Nanobody substitutions at the surface of a bacterial RNA-binding protein

The target was an RNA-binding protein from Hyphomicrobiales, or possibly one domain of it. The site addressed by the binder, a nanobody, consisted mainly of short strands and their adjoining loops.

Target sequence: MANSRSCIVSRREMEKEALLRFVAGPDNRIYPDLKETLPGRGVWVEARRACVEQAVAKNLFARSLKAQVTAEEDLADTVGRLLADRAIQALALARKAGLVVTGFVKVDGTIRSNQASLLFHGSDAAQDGRRKLAQAITFVRKMGGDEVAVFDCWTSAEMGTALGLDAATHAAAMEGGATSALRRAVERWLAYEGKPAGNGPENGHAATAGKGGSGDLN

Starting nanobody sequence: DVQLVESGGGLVQPGGSLRLSCAASGDTSSLFSMGWYRQAPGKQRELVATIIITGITHYADSVKGRFTISRDNAKNTVYLQMNSLRPEDTAVYYCNAAVALDSGPYEDYWGQGTLVTVSS

Here is the predicted structure of the unmutated complex.
């Protein structure tokens, strides 16, 4: 009950984690409230760009609030920027917590020692590096290791900037609270934008499931 | 109730800069936004800039690119940095705070105003 709300677009009840809160301000504008900190009556929209765009296009905020409020045409873009900022900040926080390694050799070693929970490729990373790290993941999984979630949502330059470097072609995050928060922030951002989760090292090799995945050892 | 204390007004030459500040005190638990309005002689009071407590800002078209509103997260204090000032920016600048009532309207609180004069 406390964790469930109705989406004003679909009219379906959903867990709050799948929804975005919006609040009407004193200027009769609609504001996103990702941290759920704004006072006032909120309405909820499924956390996907298309749903926010539909709420704006069909004037659903005004209808749901029964009030003369307006949403800016770029509301969905504003939400996307806020989610992207939270995701990249979560990477920086995981680095500050000492949970992130960079560089191919360190990343490969961290994976092969079953210490990696997440793997990030630069979106501009070459297929050879991606394939070799996918091989490391497959090796560890066949030896009974844990799942590694794989993403390629940032360029090498973007990752580098967040990590205090000029560039980072690959990064791995080790298990911990900050890494769990990082995964949630990235997945929420990518789901909002309708982008694939980046599960695999692409076409060369599929990412293999960890603990909760299939037992696909031969 | 919310009390607003403004400062920073004065006389400045065209092209100059001023920084206004406004501190909110009292019952700020349901504060939604703060901002500045201005009223020039013979004109109606108009919005200059607002910032909501989550950091989203809005500006009047006439001040975009020249004025910047910001908020001190540790204090309920907002600042208006006014650059490239023009004679038409001459006005009394009023601080505003909007406080949410339960599910109803917002209650507005106003400062006394601070005079900004842009003149040679």
């Amino acid at each position: 009950m406390a964790n469930s709300r109705s989406c004003i677009v679909s009219r379906r009840e959903m867990e709050k984690e799948a929804l975005l809160r919006f609040v009407a301000g004193p200027d009769n504008r609609i504001y996103p409230d990702l941290k759920e900190t704004l006072p006032g009556r909120g309405v909820w929209v499924e956390a996907r760009r298309a749903c926010v765009e539909q709420a704006v296009a069909k004037n659903l905020f005004a209808r749901s609030l029964k009030a003369q409020v307006t949403a800016e045409e770029d509301l969905a873009d504003t939400v996307g920027r806020l989610l992207a900022d939270r995701a990249i900040q979560a990477l920086a926080l995981a680095r500050k917590a000492g949970l992130v390694v960079t560089g191919f050799v360190k990343v490969d070693g961290t994976i092969r020692s079953n210490q990696a929970s997440l793997l990030f490729h630069g979106s501009d990373a070459a297929q050879d590096g991606r394939r070799k790290l996918a091989q490391a993941i497959t090796f560890v999984r066949k030896m009974g290791g844990d799942e590694v979630a794989v993403f390629d949502c940032w360029t090498s330059a973007e990752m580098g900037t967040a990590l205090g470097l000029d560039a980072a072609t690959h990064a791995a995050a080790m298990e911990g609270g900050a890494t769990s928060a990082l995964r949630r922030a990235v997945e929420r951002w990518l789901a909002y934008e309708g982008k694939p989760a980046g599960n695999g090292p692409e076409n060369g090799h599929a990412a293999t499931a960890g603990k909760g995945g299939s037992g696909d050892l031969n | 109730d919310v009390q607003l204390v403004e400062s920073g007004g004065g006389l400045v030459q065209p092209g100059g800069s001023l920084r206004l500040s406004c501190a909110a005190s009292g019952d700020t638990s349901s504060l939604f936004s703060m901002g500045w309005y201005r009223q020039a002689p013979g004109k109606q009071r108009e919005l200059v800039a607002t910032i909501i407590i989550t950091g989203i800002t809005h500006y009047a078209d006439s001040v975009k690119g020249r004025f910047t509103i910001s908020r001190d997260n540790a204090k309920n204090t907002v600042y208006l940095q006014m650059n490239s000032l023009r004679p038409e920016d001459t006005a009394v600048y009023y601080c505003n705070a909007a406080v949410a009532l339960d599910s109803g309207p917002y209650e507005d609180y106003w400062g006394q105003g601070t005079l900004v004069t842009v003149s040679s």

All structures and binding effects described here were computed, not measured, and may be mistaken. Nanobody residues are numbered sequentially along the chain.

In the starting model, the binder's CDR1 placed F32 against a largely nonpolar patch formed by target V23, G25, P26, Y31, L38 and P39. CDR2 lay against target R29, Y31, P32 and L38, while CDR3 met target A24 to P26 and P39. Each variant was made from the current lead, the best design up to that point, and compared with it. All substitutions were in the binder.

The first variant combined T54P in CDR2 with A98M in CDR3. The threonine had rested on target L38 and the alanine on target P26. Swapped into the starting design, the pair left predicted binding about the same, and neither was kept. The proline gave up L38 and only grazed target L82, the methionine still met P26, and binder G55 gained a backbone hydrogen bond to target R81. Binder H58 stopped packing against target R29, so gains and losses may have cancelled.

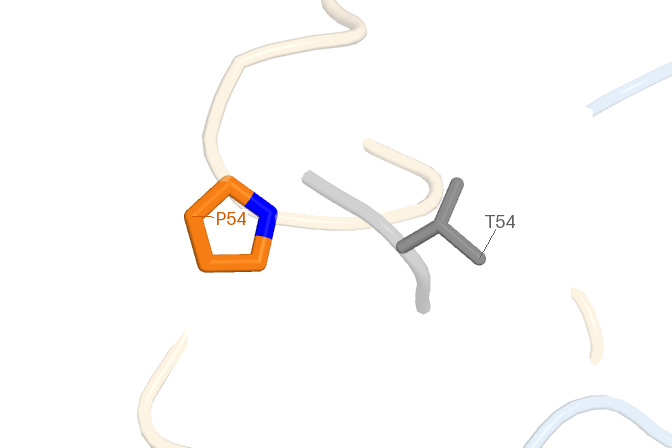
T54P, with the old binder laid onto the new pose, the old side chain gray and the new one orange; target residues, blue in close-ups, are too distant here to be drawn. These views use one predicted model apiece and draw its polar contacts as dashes; some don't hold up in repeat predictions, and the text doesn't count them.

T54L was paired with Y106L. Binder T54 had touched target L38, while Y106 in CDR3 had covered target G25 and P26 and hydrogen-bonded to the backbone of target A24. The pair was judged a large loss for predicted binding. No reliable pose emerged, so the cause could not be traced, although removal of the aromatic ring was one candidate.

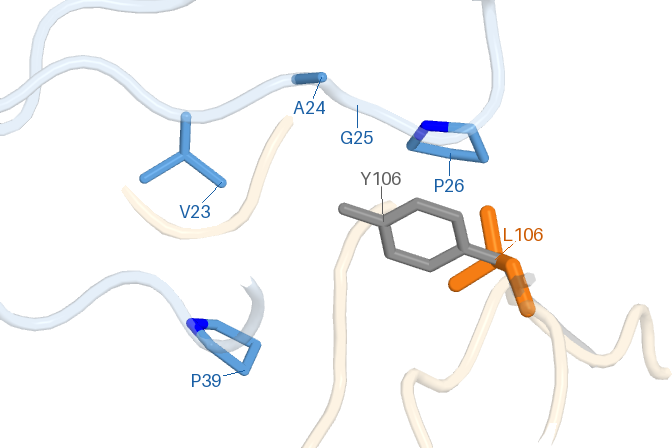
Y106L, with the variant laid onto the earlier design's pose, beside target V23 to P26 and P39.

S30G removed a CDR1 side chain that had only brushed target P39. The prediction: essentially no change in binding, and the lead stayed. Glycine brushed P39 too, suggesting that the serine had contributed little. Binder H58 lost its hydrogen bond to target R29 without evident cost.

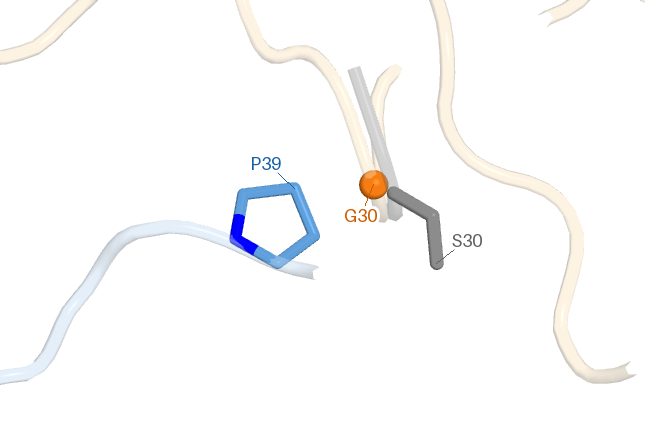
S30G beside target P39.

F32Y and Y106W enlarged two aromatic residues, the first seated in the target's nonpolar patch and the second along target A24 to P26. Given these substitutions, the variant was expected to fall far short of the current lead. It could not be placed confidently on the target. An added hydroxyl or a bulkier ring may have fitted poorly, but their effects could not be separated.

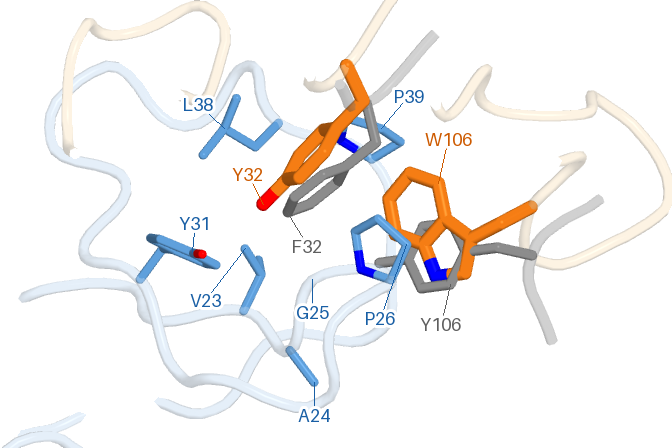
F32Y and Y106W with target V23 to P26, Y31, L38 and P39.

H58N came with Y106F. The CDR2 histidine had both packed against and hydrogen-bonded to target R29 and Y31, and the tyrosine had bonded to the backbone of target A24. Introduced into the current lead, the pair improved predicted binding, and both were carried forward. The smaller asparagine kept the hydrogen bonds without the packing, while phenylalanine lay against target A24, G25 and P26. The tyrosine's hydrogen bond thus appeared dispensable, though neither substitution could be credited alone.

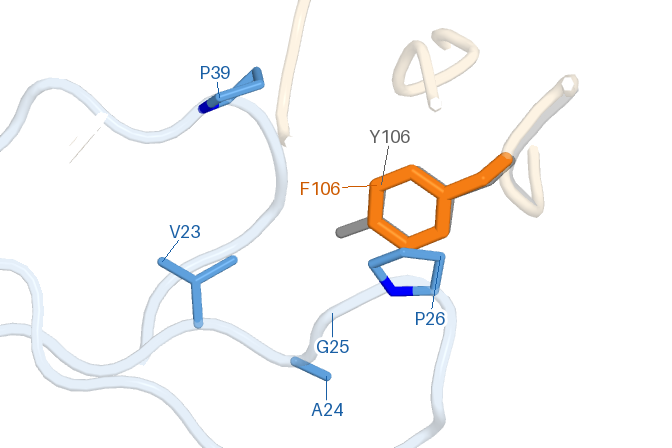
Y106F beside target V23 to P26 and P39.

S30H and F32A changed a residue at the fringe of target P39 and the ring that spanned the nonpolar patch, now including target A24. The models pointed to a large loss for binding and gave no dependable pose. Alanine could cover little of the surface that phenylalanine had buried, making it the likelier cause.

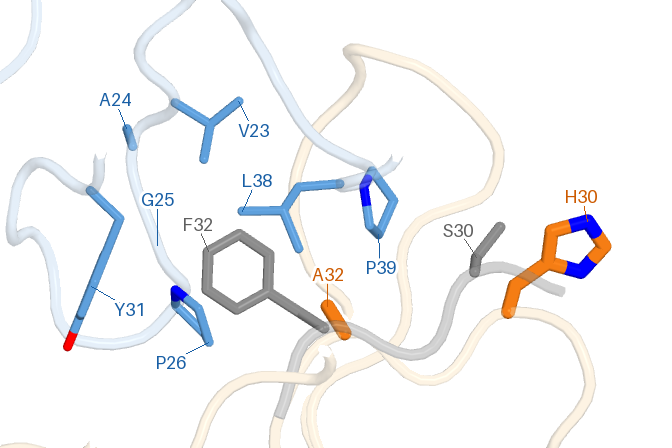
F32A and S30H with target V23 to P26, Y31, L38 and P39.

S30K was combined with F106S. The serine had scarcely reached target P39, whereas the phenylalanine had lain along target A24 to P26. The computed result: a far worse binder. No convincing complex was found, plausibly because a small polar side chain at binder position 106 could not replace the ring's broad face.

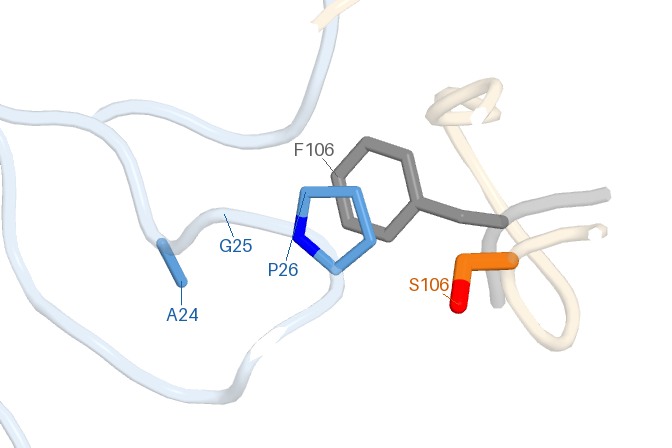
F106S beside target A24, G25 and P26.

S33M lengthened a CDR1 residue that had made only glancing contact with target P26. With this substitution, the variant was expected to surpass the current lead, and it took its place. Methionine packed against both P26 and Y31 of the target. Its flexible, nonpolar chain probably filled space beside these rings that serine could not reach, and here the gain belonged to a single substitution.

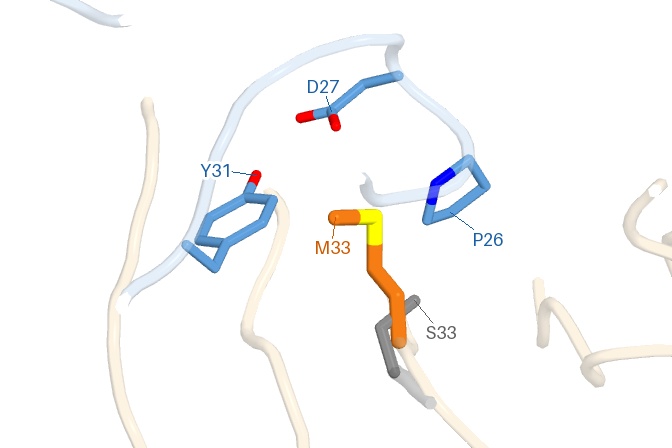
S33M with target P26, D27 and Y31.

L31M and F106I altered a CDR1 leucine that had skimmed target P39 and the ring then resting on target G25 and P26. Placed in the current lead, they severely impaired predicted binding. Methionine still only skimmed P39, and isoleucine held P26 but lost G25, although binder M33 gained contact with target D27. Because glycine leaves its backbone exposed, a flat ring may have covered it better than a branched chain could.

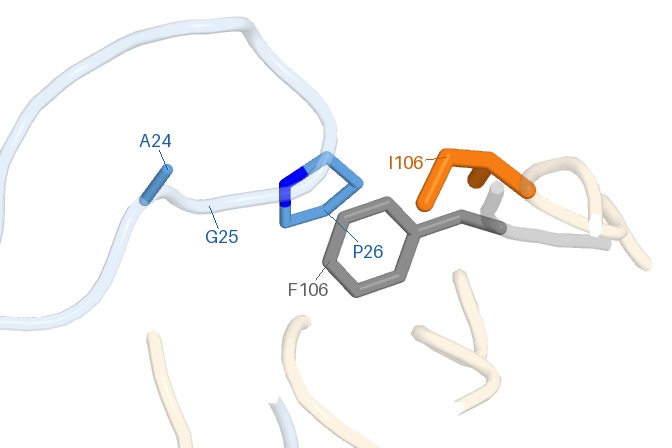
F106I beside target A24, G25 and P26.

S30Y and L31V changed neighbors near target P39, which the serine now packed against and the leucine touched lightly. This pair was read as a loss for predicted binding. Tyrosine barely reached P39, and valine made no consistent contact. Binder M33 gained target D27, but binder I52 and I53 both lost target L38, suggesting that changes in CDR1 had shifted the seating of CDR2.

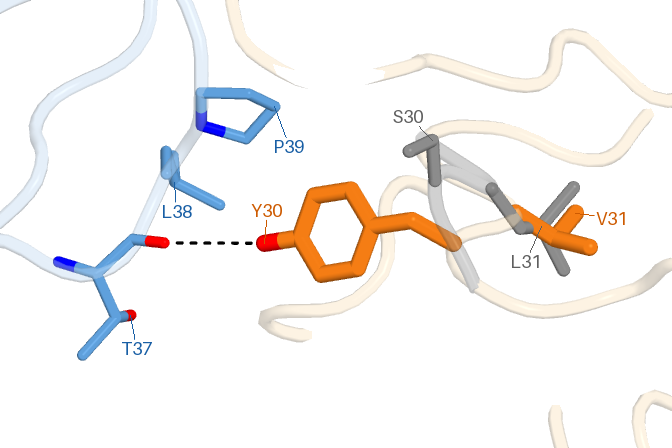
S30Y and L31V, with the old binder laid onto the new pose, beside target T37, L38 and P39.

M33P and I52K replaced the methionine on target P26 and Y31 and a CDR2 isoleucine on target Y31 and L38. The prediction: a much poorer binder. There was no trustworthy pose to inspect. Proline could have distorted the backbone, and lysine could have brought a charge onto a nonpolar surface.

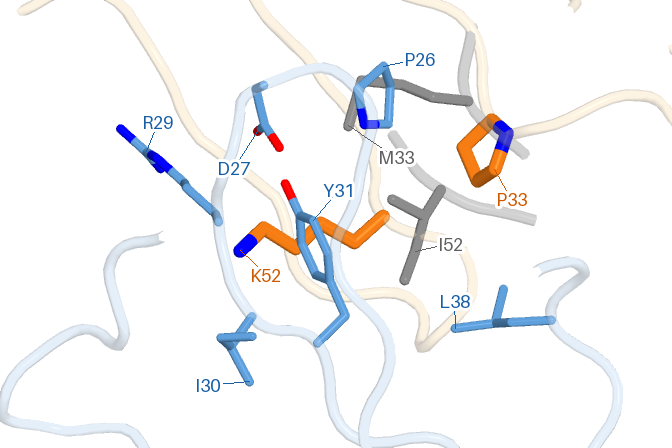
I52K and M33P, with the variant laid onto the earlier design's pose, near target P26, D27, R29 to Y31 and L38.

S30R was paired with D108N. The serine had lain against target P39, and the CDR3 aspartate had made no steady contact with the target. Given both, the variant was expected to outperform the current lead, and both were retained. Arginine also lay against P39, and asparagine likewise had no steady partner, so the contacts did not explain the gain. Both changes made the binder more positive, but no new salt bridge to the target appeared.

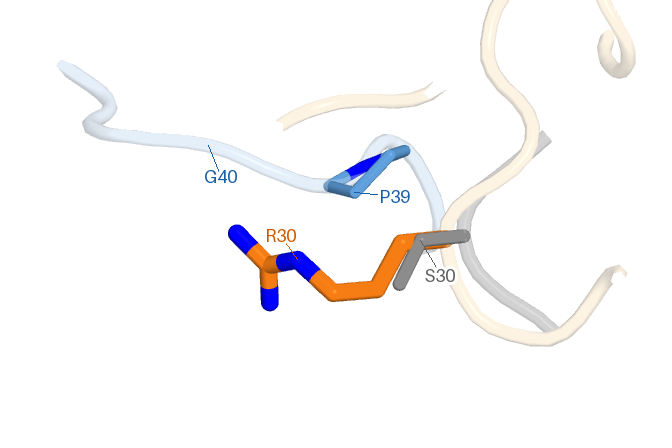
S30R beside target P39 and G40.

I52Y and F106S changed the isoleucine on target Y31 and L38 and the ring on target G25 and P26. Swapped into the current lead, they sharply weakened modelled binding and left the pose uncertain. F106S had already appeared in a variant that fared as badly, so little could be concluded about the tyrosine.

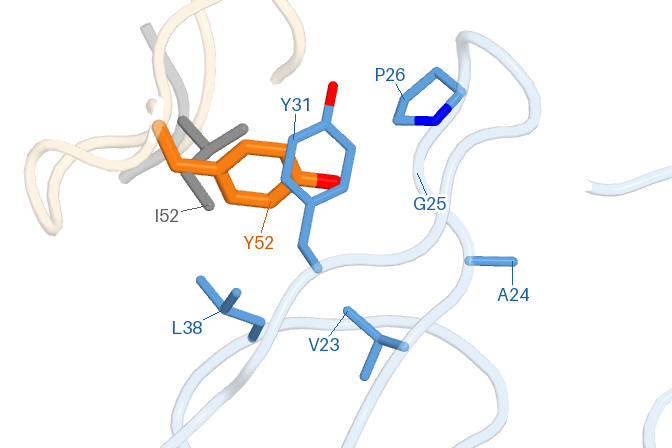
I52Y with target V23 to P26, Y31 and L38.

F32L and F106W replaced the phenylalanine in the nonpolar patch and the one over target G25 and P26. Together they amounted to a large predicted loss for binding. Leucine retained only target L38 and P39, whereas tryptophan kept G25 and P26 and added target G40. Binder R30 also lost P39, and binder I52 lost L38. The shrunken footprint of binder position 32 seemed the likelier cause, though tryptophan may have contributed.

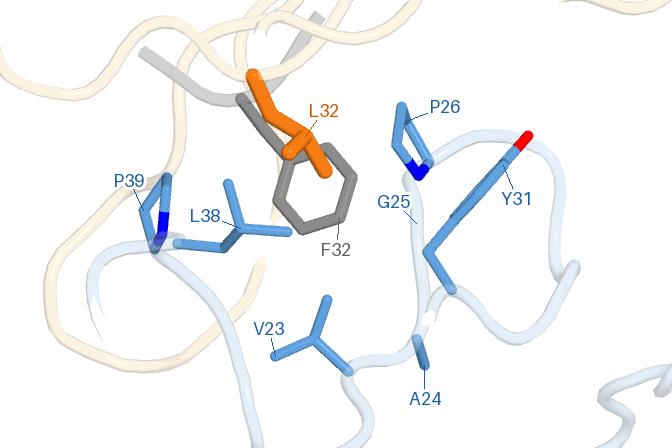
F32L with target V23 to P26, Y31, L38 and P39.

F106V, made alone, changed the ring that covered target G25 and P26. The computed outcome: a far weaker binder. Like isoleucine, valine kept P26 but lost G25. Binder R30 and A100 both came away from target P39, while binder M33 gained target D27. The ring therefore probably helped to seat the wider interface as well as covering the glycine.

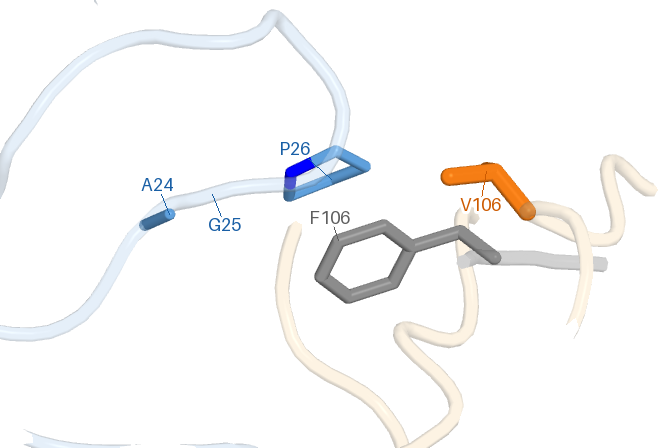
F106V beside target A24, G25 and P26.

I52P and N58H both fell in CDR2, where the isoleucine had contacted target Y31 and L38 and the asparagine had hydrogen-bonded to target R29 and Y31. With this pair, the variant was expected to trail the current lead by a wide margin. Proline kept only Y31, and histidine bonded to and packed against R29 but made no bond to Y31. Since histidine had bonded to both in the starting design, proline may have reshaped the loop.

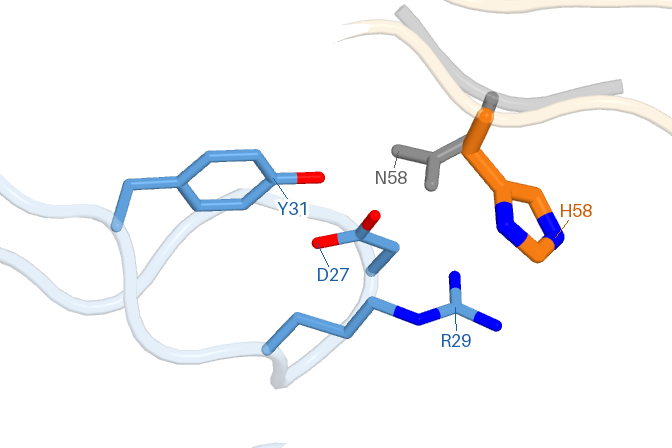
N58H with target D27, R29 and Y31.

F32Y and A98V altered the ring in the nonpolar patch and the alanine on target P26. The combination was judged a heavy loss for predicted binding. Valine still met P26, but tyrosine lost target V23, A24 and Y31. Binder R30 and I52 lost target P39 and L38, respectively, while binder N58 gained packing against target R29. The hydroxyl may have displaced the ring from the patch, consistent with the earlier F32Y variant, though neither isolated it.

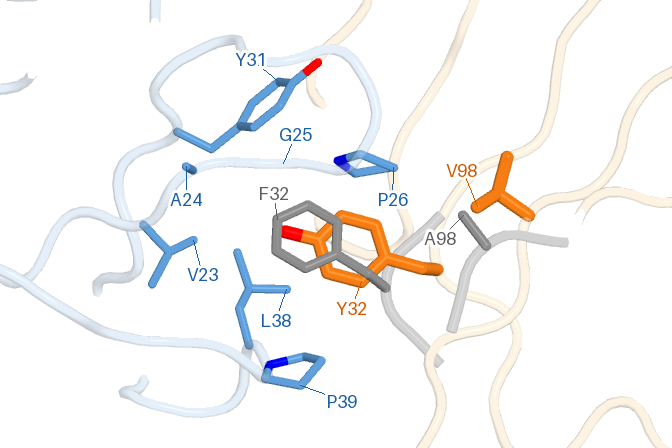
F32Y and A98V with target V23 to P26, Y31, L38 and P39.

The best design overall carried S30R, S33M, H58N, Y106F and D108N. It was predicted to bind far better than the starting nanobody, and its interface was modelled with confidence.

Final nanobody sequence: DVQLVESGGGLVQPGGSLRLSCAASGDTSRLFMMGWYRQAPGKQRELVATIIITGITNYADSVKGRFTISRDNAKNTVYLQMNSLRPEDTAVYYCNAAVALDSGPFENYWGQGTLVTVSS

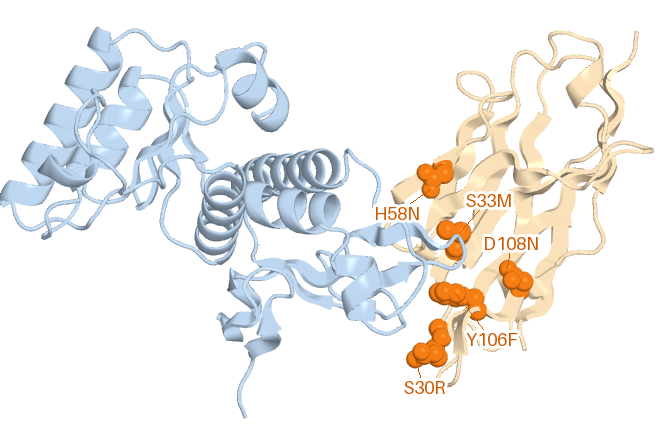
The whole final complex, with the target pale blue, the binder pale orange and the side chains that differ from the start as orange spheres.

The predictions favored a binder that covered target G25, P26, Y31, L38 and P39 with well-fitted nonpolar side chains. In the binder, this meant phenylalanine at 32 across the central patch, phenylalanine at 106 over the target's glycine and proline, and methionine rather than serine at 33. Isoleucine at 52 bridged target Y31 and L38, with binder I53, T54, I56, A98 and A100 completing the packing. Asparagine at 58 supplied hydrogen bonds to target R29 and Y31, while arginine at 30 and asparagine at 108 were favored as a pair for reasons that remained unclear.

The clearest change to avoid was trading the ring at binder position 106 for a small branched side chain. The predictions also disfavored every variant that replaced binder L31, F32 or I52, put proline at 33, or put leucine, isoleucine, serine or tryptophan at 106, although each of those warnings rested on paired substitutions.